Interviewer: What chemical problem does this site pose?

Designer: The target, a flavin reductase family protein from Actinomycetes, presents a helix beside several strands, where oily side chains mingle with arginines and exposed backbone. A binder has to cover the nonpolar surface while leaving the polar groups with partners or water.

Interviewer: The target sequence is: MPAATCGTSDRPAVDPDRFRTLMRRFATGVTIVTCPGPDGPEGITVNAFTSVSLRPPQVLVCLDRRSRTLPTILTAARFAVNVLGCEQRELATRLADKTRTPDQRLAGICESTLVTGSPVVPDSLAVIDCILAQAWPCGDHMLLVGTVVGGSAERVDQPLLFYDGGFCLSATSLTGALETA

The starting design, a 69-residue minibinder, is: SILEITPAFFESLANAFKFVGMKKMEERAIKAKKVVEKYGDDPAKYKYLKNIFKGTTLAQLIEEKEKEQ

Backbone model:
């Protein structure tokens, strides 16, 4: 008998452990998503980030339903995506911890803004400043589509990467793959 | 401001606020949807929308959108 004999016309989704295993094969950059909060700047580490549209310029971030930053983004209807460099792993780790109060983790760190009033993480490789366009519940996460209204990309460095369940150093360029020769 | 003042935008916000358990903000977003449905392109909607979200940073974006009209 097949492994899923009960409800064979109704195929079950993979379980969470299997899903995590599959997703660990997909390398991402790492971002901090920031917004202005009632008690100061707030932010959360996000690797579930992608571009969506060129015309208009739109991006997508996915936040856990339980994120303490999510209510603040929804109320502010704005956020910035701060793309992290390889030396910013400690900051990324701090802001990934859902047990900490987000606004207190950014006090004194984010002292500038671009267009929306969303806090800027210093030394980011890029800042992508957004007005909230759509917010969609999806499973245990919220999809947030932002229209990009400002940005900065002044610092060039190796990106912070997330791969196989952990932060890692950037990959070697394929054009430089023969550097050992 | 690129803020979209549409019934769909506020319906999305209402659903999002409901999803995160923010009942008061959900009710404000539902009311805002009805204002936009009633007034359409009539700029009179902005005074009602600003009042609905008074005391929030969203009210500031609504005011910025109004000034672009």
């Amino acid at each position: 008998m097949p492994a899923a004999t009960c409800g064979t016309s109704d195929r079950p989704a993979v379980d969470p452990d299997r899903f995590r295993t599959l997703m660990r094969r997909f390398a991402t950059g790492v971002t901090i998503v920031t917004c202005p909060g009632p008690d100061g700047p707030e932010g959360i580490t996000v690797n579930a980030f992608t571009s969506v549209s060129l015309r208009p310029p739109q991006v997508l971030v996915c936040l856990d339903r339980r994120s303490r930053t999510l209510p603040t983004i929804l109320t502010a209807a704005r956020f910035a995506v701060n793309v992290l460099g390889c030396e910013q792993r400690e900051l990324a780790t701090r802001l990934a911890d859902k047990t900490r109060t987000p606004d207190q983790r950014l006090a004194g760190i984010c002292e500038s803004t671009l267009v929306t009033g969303s806090p800027v993480v210093p030394d980011s490789l890029a800042v992508i400043d957004c007005i909230l366009a759509q917010a969609w519940p999806c499973g245990d996460h919220m999809l947030l589509v932002g229209t990009v209204v400002g940005g900065s990309a002044e610092r060039v460095d190796q990106p912070l990467l997330f791969y196989d369940g952990g932060f890692c150093l950037s990959a070697t360029s394929l054009t430089g793959a023969l550097e050992t020769a | 401001s690129i803020l979209e003042i549409t019934p769909a935008f506020f319906e999305s916000l209402a659903n999002a606020f409901k999803f995160v358990g923010m009942k008061k903000m959900e009710e404000r977003a539902i009311k805002a949807k009805k204002v936009v449905e009633k007034y359409g392109d009539d700029p009179a909607k902005y005074k009602y929308l600003k009042n609905i979200f008074k005391g929030t940073t969203l009210a500031q974006l609504i005011e910025e959108k109004e000034k672009e009209q």

How is each edit judged?

Designer: Every structure and outcome here is a computed prediction, with nothing measured. Each step is compared with the template, meaning the best design so far, and only improvements are carried forward.

Interviewer: Does the binder gain or lose affinity with Leu3→Ile/Gln60→Leu?

Designer: It is predicted to lose affinity. Leu3, in the binder's opening loop, rests against target Ile131, whereas isoleucine finds no lasting contact, perhaps because it branches closer to the backbone. Position 60, in the binder's helix 4, only grazes target Arg78 either way. The two effects aren't separated.

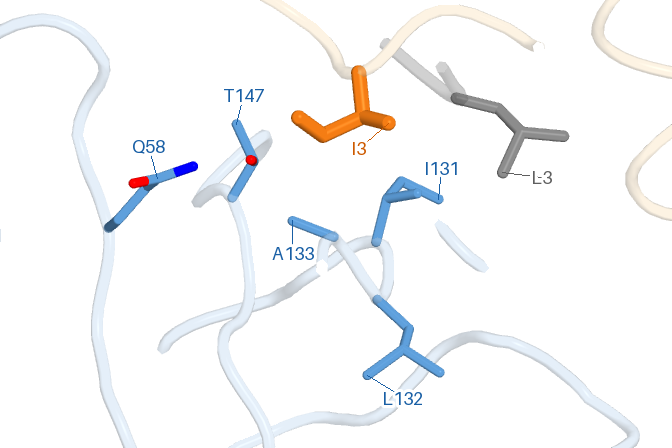
Binder Leu3→Ile near target Ile131 and Leu132, with the old side chain gray, the new one orange and target residues blue. Throughout, dashed lines are the polar contacts of just the one model drawn; a bond that most other predictions lack is treated as absent in the text.

Interviewer: Does Val20→Phe/Gln60→Ile strengthen the binder's hold?

Designer: No, predicted binding gets much weaker. Val20, in the binder's helix 1, nestles against target Leu70 and Leu74, while Gln60 is peripheral. The variant can't be placed reliably. An oversized ring at 20 is a plausible cause, though the other edit may contribute.

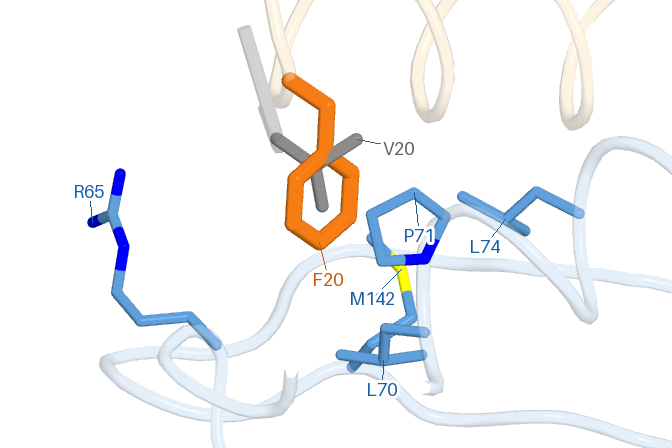
Binder Val20→Phe beside target Leu70, Pro71 and Leu74.

Interviewer: How would you describe the impact of Leu3→Glu/Leu61→Trp?

Designer: Negative, the prediction suggests. Both binder leucines lean on target Ile131, and neither replacement does, although Trp61 keeps target Ala77 and Arg78. Binder Thr57 also loses its backbone hydrogen bond to that arginine. New contacts apparently don't compensate: binder Glu4 meets target Ile131, binder Leu58 meets target Thr75, and binder Glu64 forms a salt bridge with target Arg78.

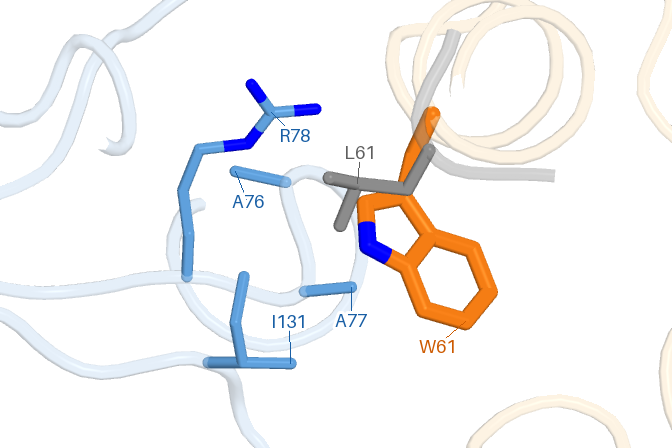
Binder Leu61→Trp with target Ala77, Arg78 and Ile131.

Interviewer: Is affinity gained or lost with Met22→Ser?

Designer: Neither; predicted affinity is about the same, so the template stays. The binder's loop residue Met22 lies against target Pro71, which the shorter serine hardly reaches. Binder Met25 picks up target Thr75, possibly offsetting the loss.

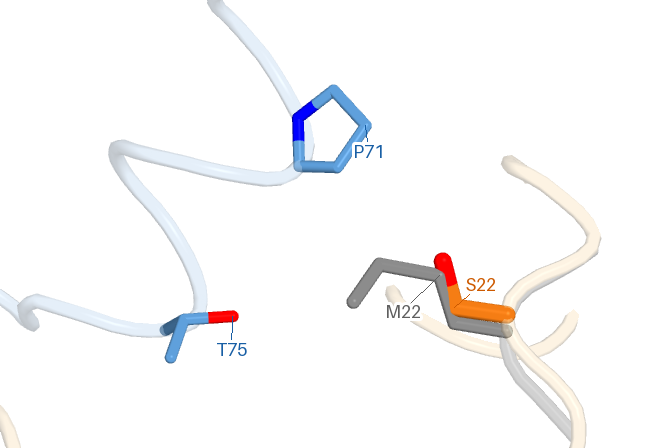
Binder Met22→Ser near target Pro71 and Thr75.

Interviewer: Does Ala16→Lys/Phe17→Glu tighten binding?

Designer: No, modelled binding is far weaker. In the template's helix 1, Ala16 sits against target Leu74 and Met142, and Phe17 covers target Leu74 and Thr75. No trustworthy arrangement emerges for the variant, probably because burying charges on this oily patch strips them of water for little return.

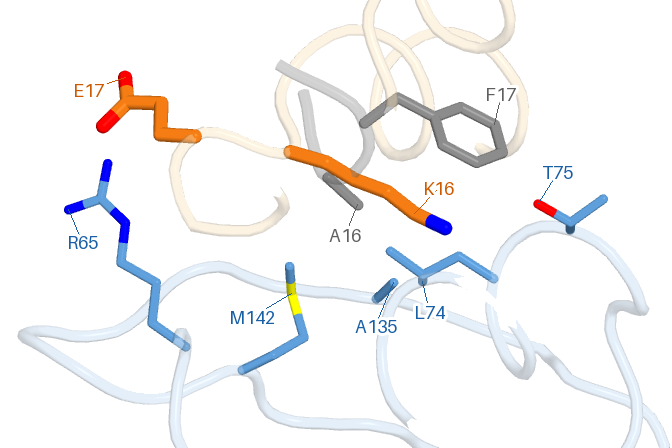
Binder Ala16→Lys/Phe17→Glu, laid onto the template's pose, with target Leu74, Thr75 and Met142.

Interviewer: What impact does Phe19→Glu/Leu61→Gln have?

Designer: A strongly negative one is expected. Binder Phe19 fits among target Arg65, Pro137, His141 and Met142, its backbone hydrogen-bonded to the arginine. Glutamate makes a salt bridge there but loses that backbone bond and the histidine contact. Binder Gln61 keeps target Arg78 while letting go of Ala77 and Ile131. One charge pair seems poor payment for nonpolar contact lost in two places.

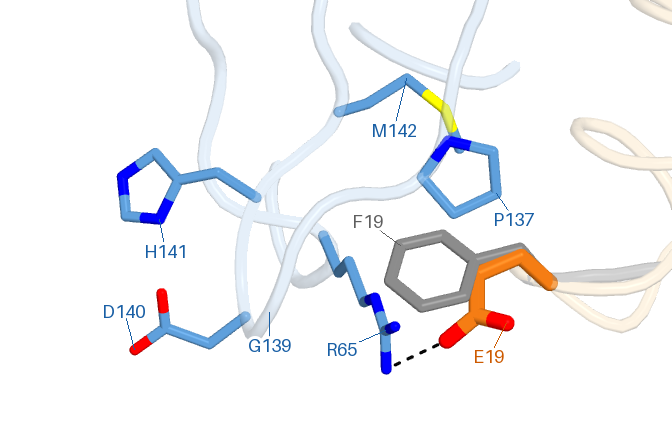
Binder Phe19→Glu among target Arg65, Pro137, His141 and Met142.

Interviewer: Does Leu13→Phe/Phe19→Leu raise or lower affinity?

Designer: It lowers predicted affinity sharply. The template's Leu13 only skims target Leu74 and Leu132, while its Phe19 is well surrounded. The variant's placement is too uncertain to read contacts. Leucine may underfill the ring's space at 19, phenylalanine may crowd position 13, or both.

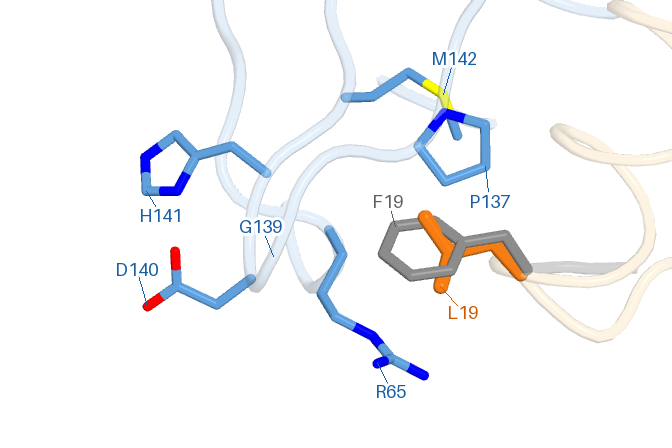
Binder Phe19→Leu beside target Arg65, Pro137 and Met142.

Interviewer: Does Ala16→Glu alone give a firmer hold?

Designer: No, the computed hold is much weaker, with no dependable bound structure. This isolates binder position 16. Alanine's methyl group fits closely against target Leu74 and Met142, where glutamate is presumably too large, too charged, or both.

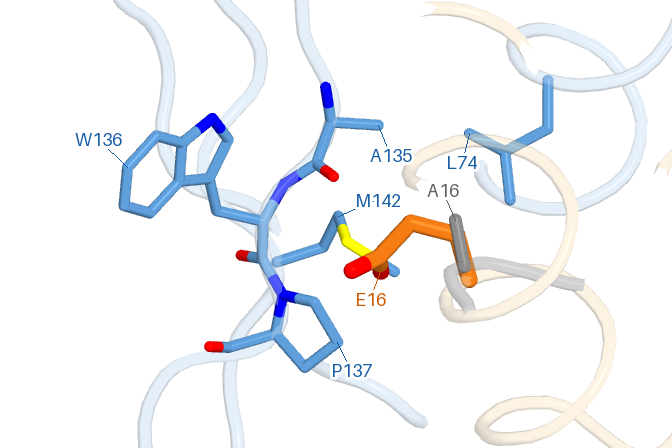
Binder Ala16→Glu, laid onto the template's pose, near target Leu74, Ala135 and Met142.

Interviewer: How does Asn15→Phe affect binding?

Designer: Negatively, according to the prediction. Binder Asn15 just brushes target Pro137, while phenylalanine settles against both that proline and target Trp136. The contacts don't explain the decline, but they show that touching more of the target needn't help.

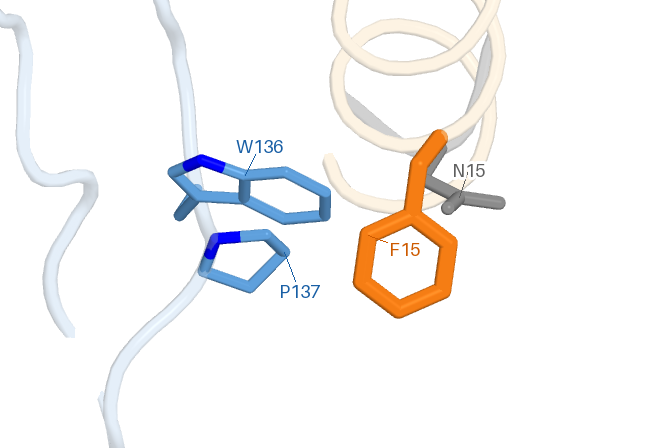
Binder Asn15→Phe with target Trp136 and Pro137.

Interviewer: Does the Phe9→Leu/Val20→Gly variant gain or lose affinity?

Designer: It is predicted to lose a great deal. Binder Phe9 normally meets target Ala133, and binder Val20 meets target Leu70 and Leu74. The variant has no convincing docked position. Both edits remove nonpolar bulk, and glycine may also loosen helix 1.

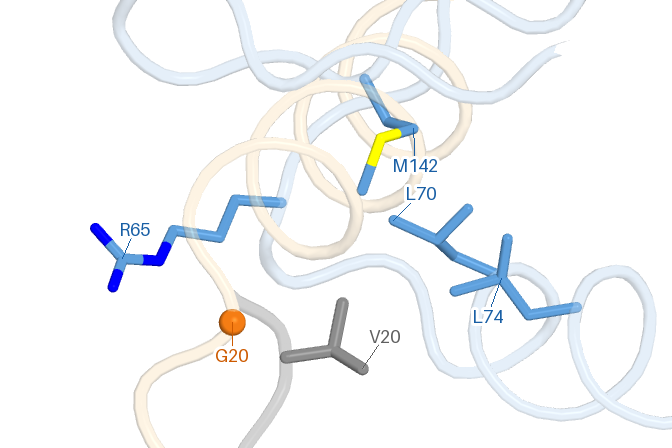
Binder Val20→Gly, laid onto the template's pose, near target Leu70 and Leu74.

Interviewer: Does Phe19→Leu/Leu61→Phe strengthen binding?

Designer: No, expected binding weakens greatly, and the binder's placement becomes unreliable. The swap takes a ring away from target Pro137 and Met142 and adds one where leucine met target Ala77, Arg78 and Ile131. Composition is unchanged, so local shape seems to matter. Both variants carrying Leu19 fare badly, though each has another edit.

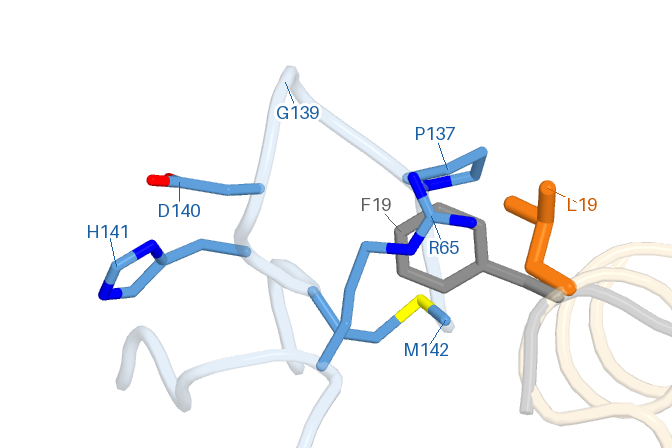
Binder Phe19→Leu with target Arg65, Pro137, His141 and Met142.

Interviewer: How would you describe the effect of Phe17→Met/Met22→Ile?

Designer: Most likely negative, as modelled. Binder Met17 retains target Leu74 and Thr75, binder Ile22 retains target Pro71, and binder Leu13 gains contact with target Leu74. Nothing there accounts for the loss, although flexible methionine might cover the patch less well than a rigid ring.

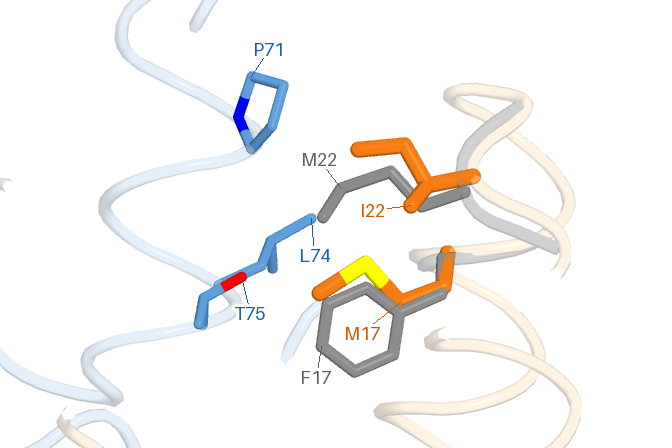
Binder Phe17→Met/Met22→Ile against target Pro71, Leu74 and Thr75.

Interviewer: Which way does affinity move with Ala16→Met/Phe19→Asp?

Designer: Predicted affinity falls steeply, and no credible complex emerges. Methionine may be too long for alanine's place against target Leu74 and Met142, while aspartate puts a short, charged group where the ring met target Pro137 and His141. Either could be responsible.

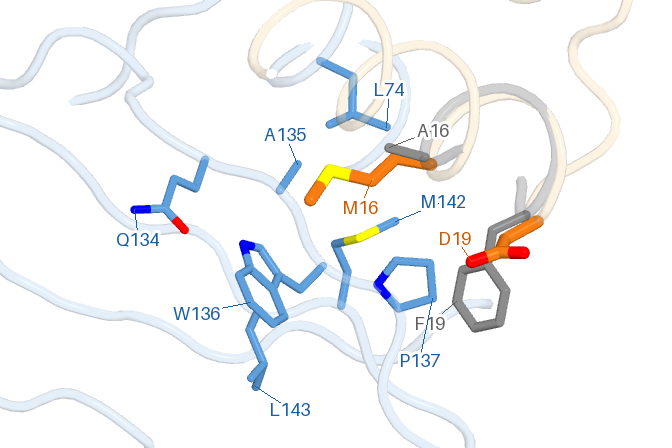
Binder Ala16→Met/Phe19→Asp, laid onto the template's pose, with target Leu74, Pro137 and Met142.

Interviewer: Does Ser12→Asn strengthen the grip on the target?

Designer: Yes, it strengthens predicted binding, and this variant becomes the template. From the binder's helix 1, both serine and asparagine hydrogen-bond to the backbone of target Ala135, so no new contact explains the gain. The longer amide may reach that strand with better geometry.

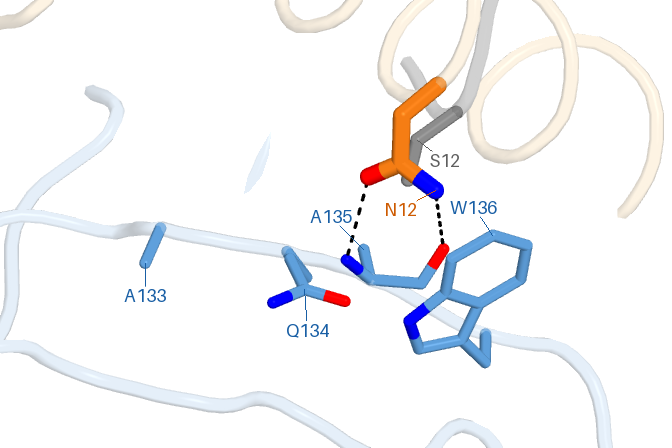
Binder Ser12→Asn beside target Gln134, Ala135 and Trp136.

Interviewer: What is the impact of Thr56→Val?

Designer: Negligible in the prediction, so the template keeps threonine. These similarly shaped residues both contact target Thr75 from a binder loop. Binder Gln60 gains a hydrogen bond to target Arg78 while binder Thr57 loses one to the backbone of target Ala76, perhaps an even trade.

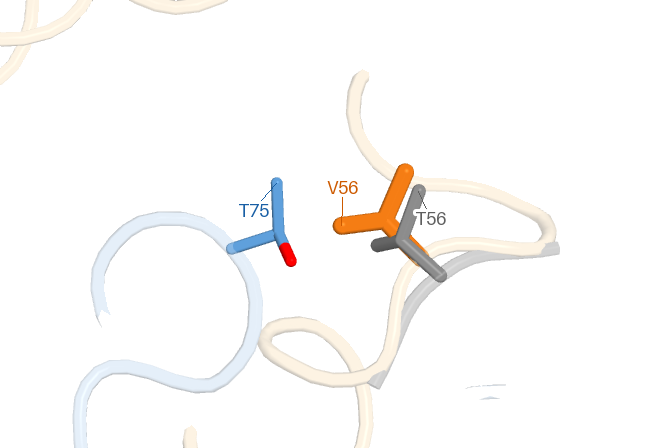
Binder Thr56→Val next to target Thr75.

Interviewer: Does Leu3→Phe/Asn12→Asp add or cost affinity?

Designer: It costs predicted affinity. Binder Phe3 still reaches target Ile131, but binder Asp12 loses the hydrogen bond and scarcely meets target Gln134 and Ala135. Serine and asparagine side chains can donate a hydrogen bond, and charged aspartate cannot. That suggests position 12 needs a donor, though Phe3 may share the blame.

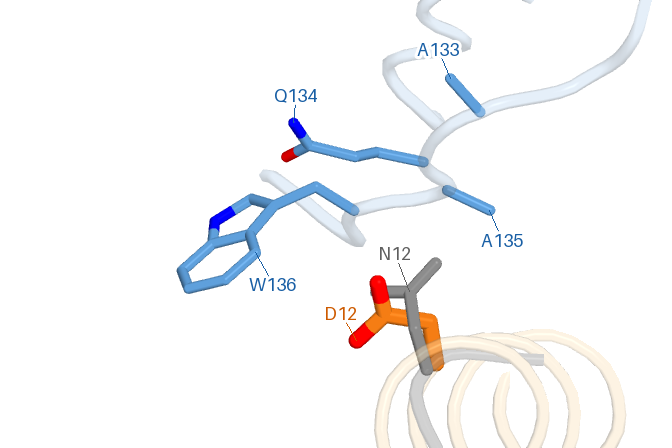
Binder Asn12→Asp near target Gln134 and Ala135.

Interviewer: Does Thr57→Leu/Gln60→Glu make the binder hold more tightly?

Designer: Yes, modelled binding strengthens, and both edits join the template. Binder Leu57 gives up threonine's hydrogen bond to target Ala76 but stays against it, reaches target Pro36 and keeps its backbone bond to target Arg78. Binder Phe9 and Asn12 also gain contact with target Ala133 and Ala135, respectively. Binder Glu60 hardly meets the arginine, so added nonpolar contact is a tempting explanation, but longer-range charge attraction could contribute.

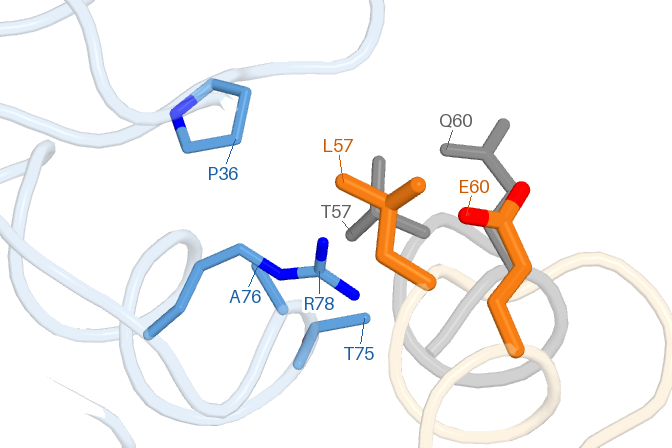
Binder Thr57→Leu/Gln60→Glu with target Pro36, Ala76 and Arg78.

Interviewer: How would you describe the impact of Ile2→Gly/Val20→Ile?

Designer: Positive, by the prediction, and both edits are kept. Binder Ile20 holds target Leu70 and Leu74 and adds Pro71. Binder Gly2 gives up isoleucine's contacts with target Thr147 and Val149, merely skirting Val149 and Ile131. One extra carbon at 20 may fill space that glycine leaves empty and phenylalanine overfills, but neither edit is tested alone.

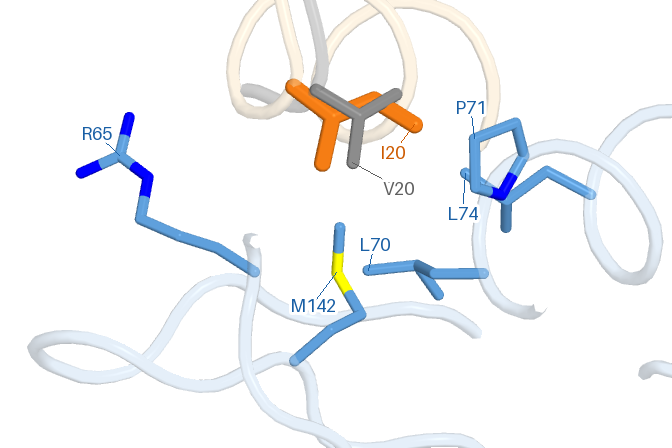
Binder Val20→Ile against target Leu70, Pro71 and Leu74.

Interviewer: Which design is best overall?

Designer: The one carrying Ile2→Gly/Ser12→Asn/Val20→Ile/Thr57→Leu/Gln60→Glu. Its predicted binding is far better than the starting design's, and its interface is modelled with confidence.

Its sequence is: SGLEITPAFFENLANAFKFIGMKKMEERAIKAKKVVEKYGDDPAKYKYLKNIFKGTLLAELIEEKEKEQ

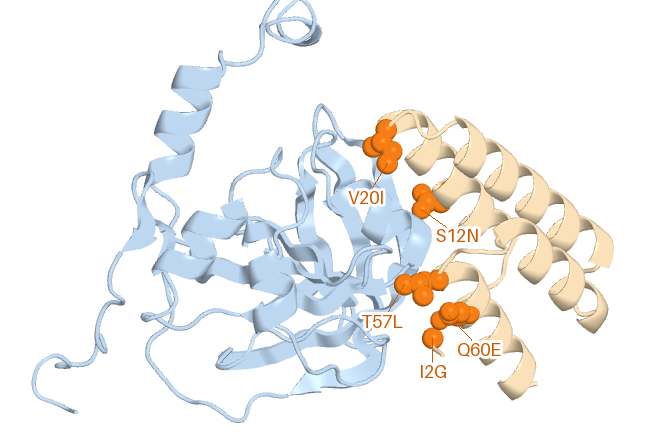
The whole final complex, with the target pale blue, the binder pale orange and side chains that differ from the start as orange spheres.

Interviewer: What does this target want from a binder?

Designer: The predictions favor a closely fitted nonpolar face on the binder's helix 1. That means a small Ala16 against target Leu74 and Met142, a medium-sized Ile20 against target Leu70, Pro71 and Leu74, and rings at binder positions 9, 17 and 19, the last beside target Arg65 and Pro137. They also favor a hydrogen-bond donor at 12 for the backbone of target Ala135, with asparagine the best of those tried.

Elsewhere they favor leucines: binder Leu57 by target Pro36 and Ala76, and binder Leu3 and Leu61 around target Ile131. Binder position 22 tolerates serine. Many of these preferences rest on paired edits, so Asn12 and the avoidance of Glu16 are among the firmest lessons. The predictions argue against charges on the oily face, much more or less bulk at 20, a ring at 15, and trading fitted nonpolar contacts for a salt bridge.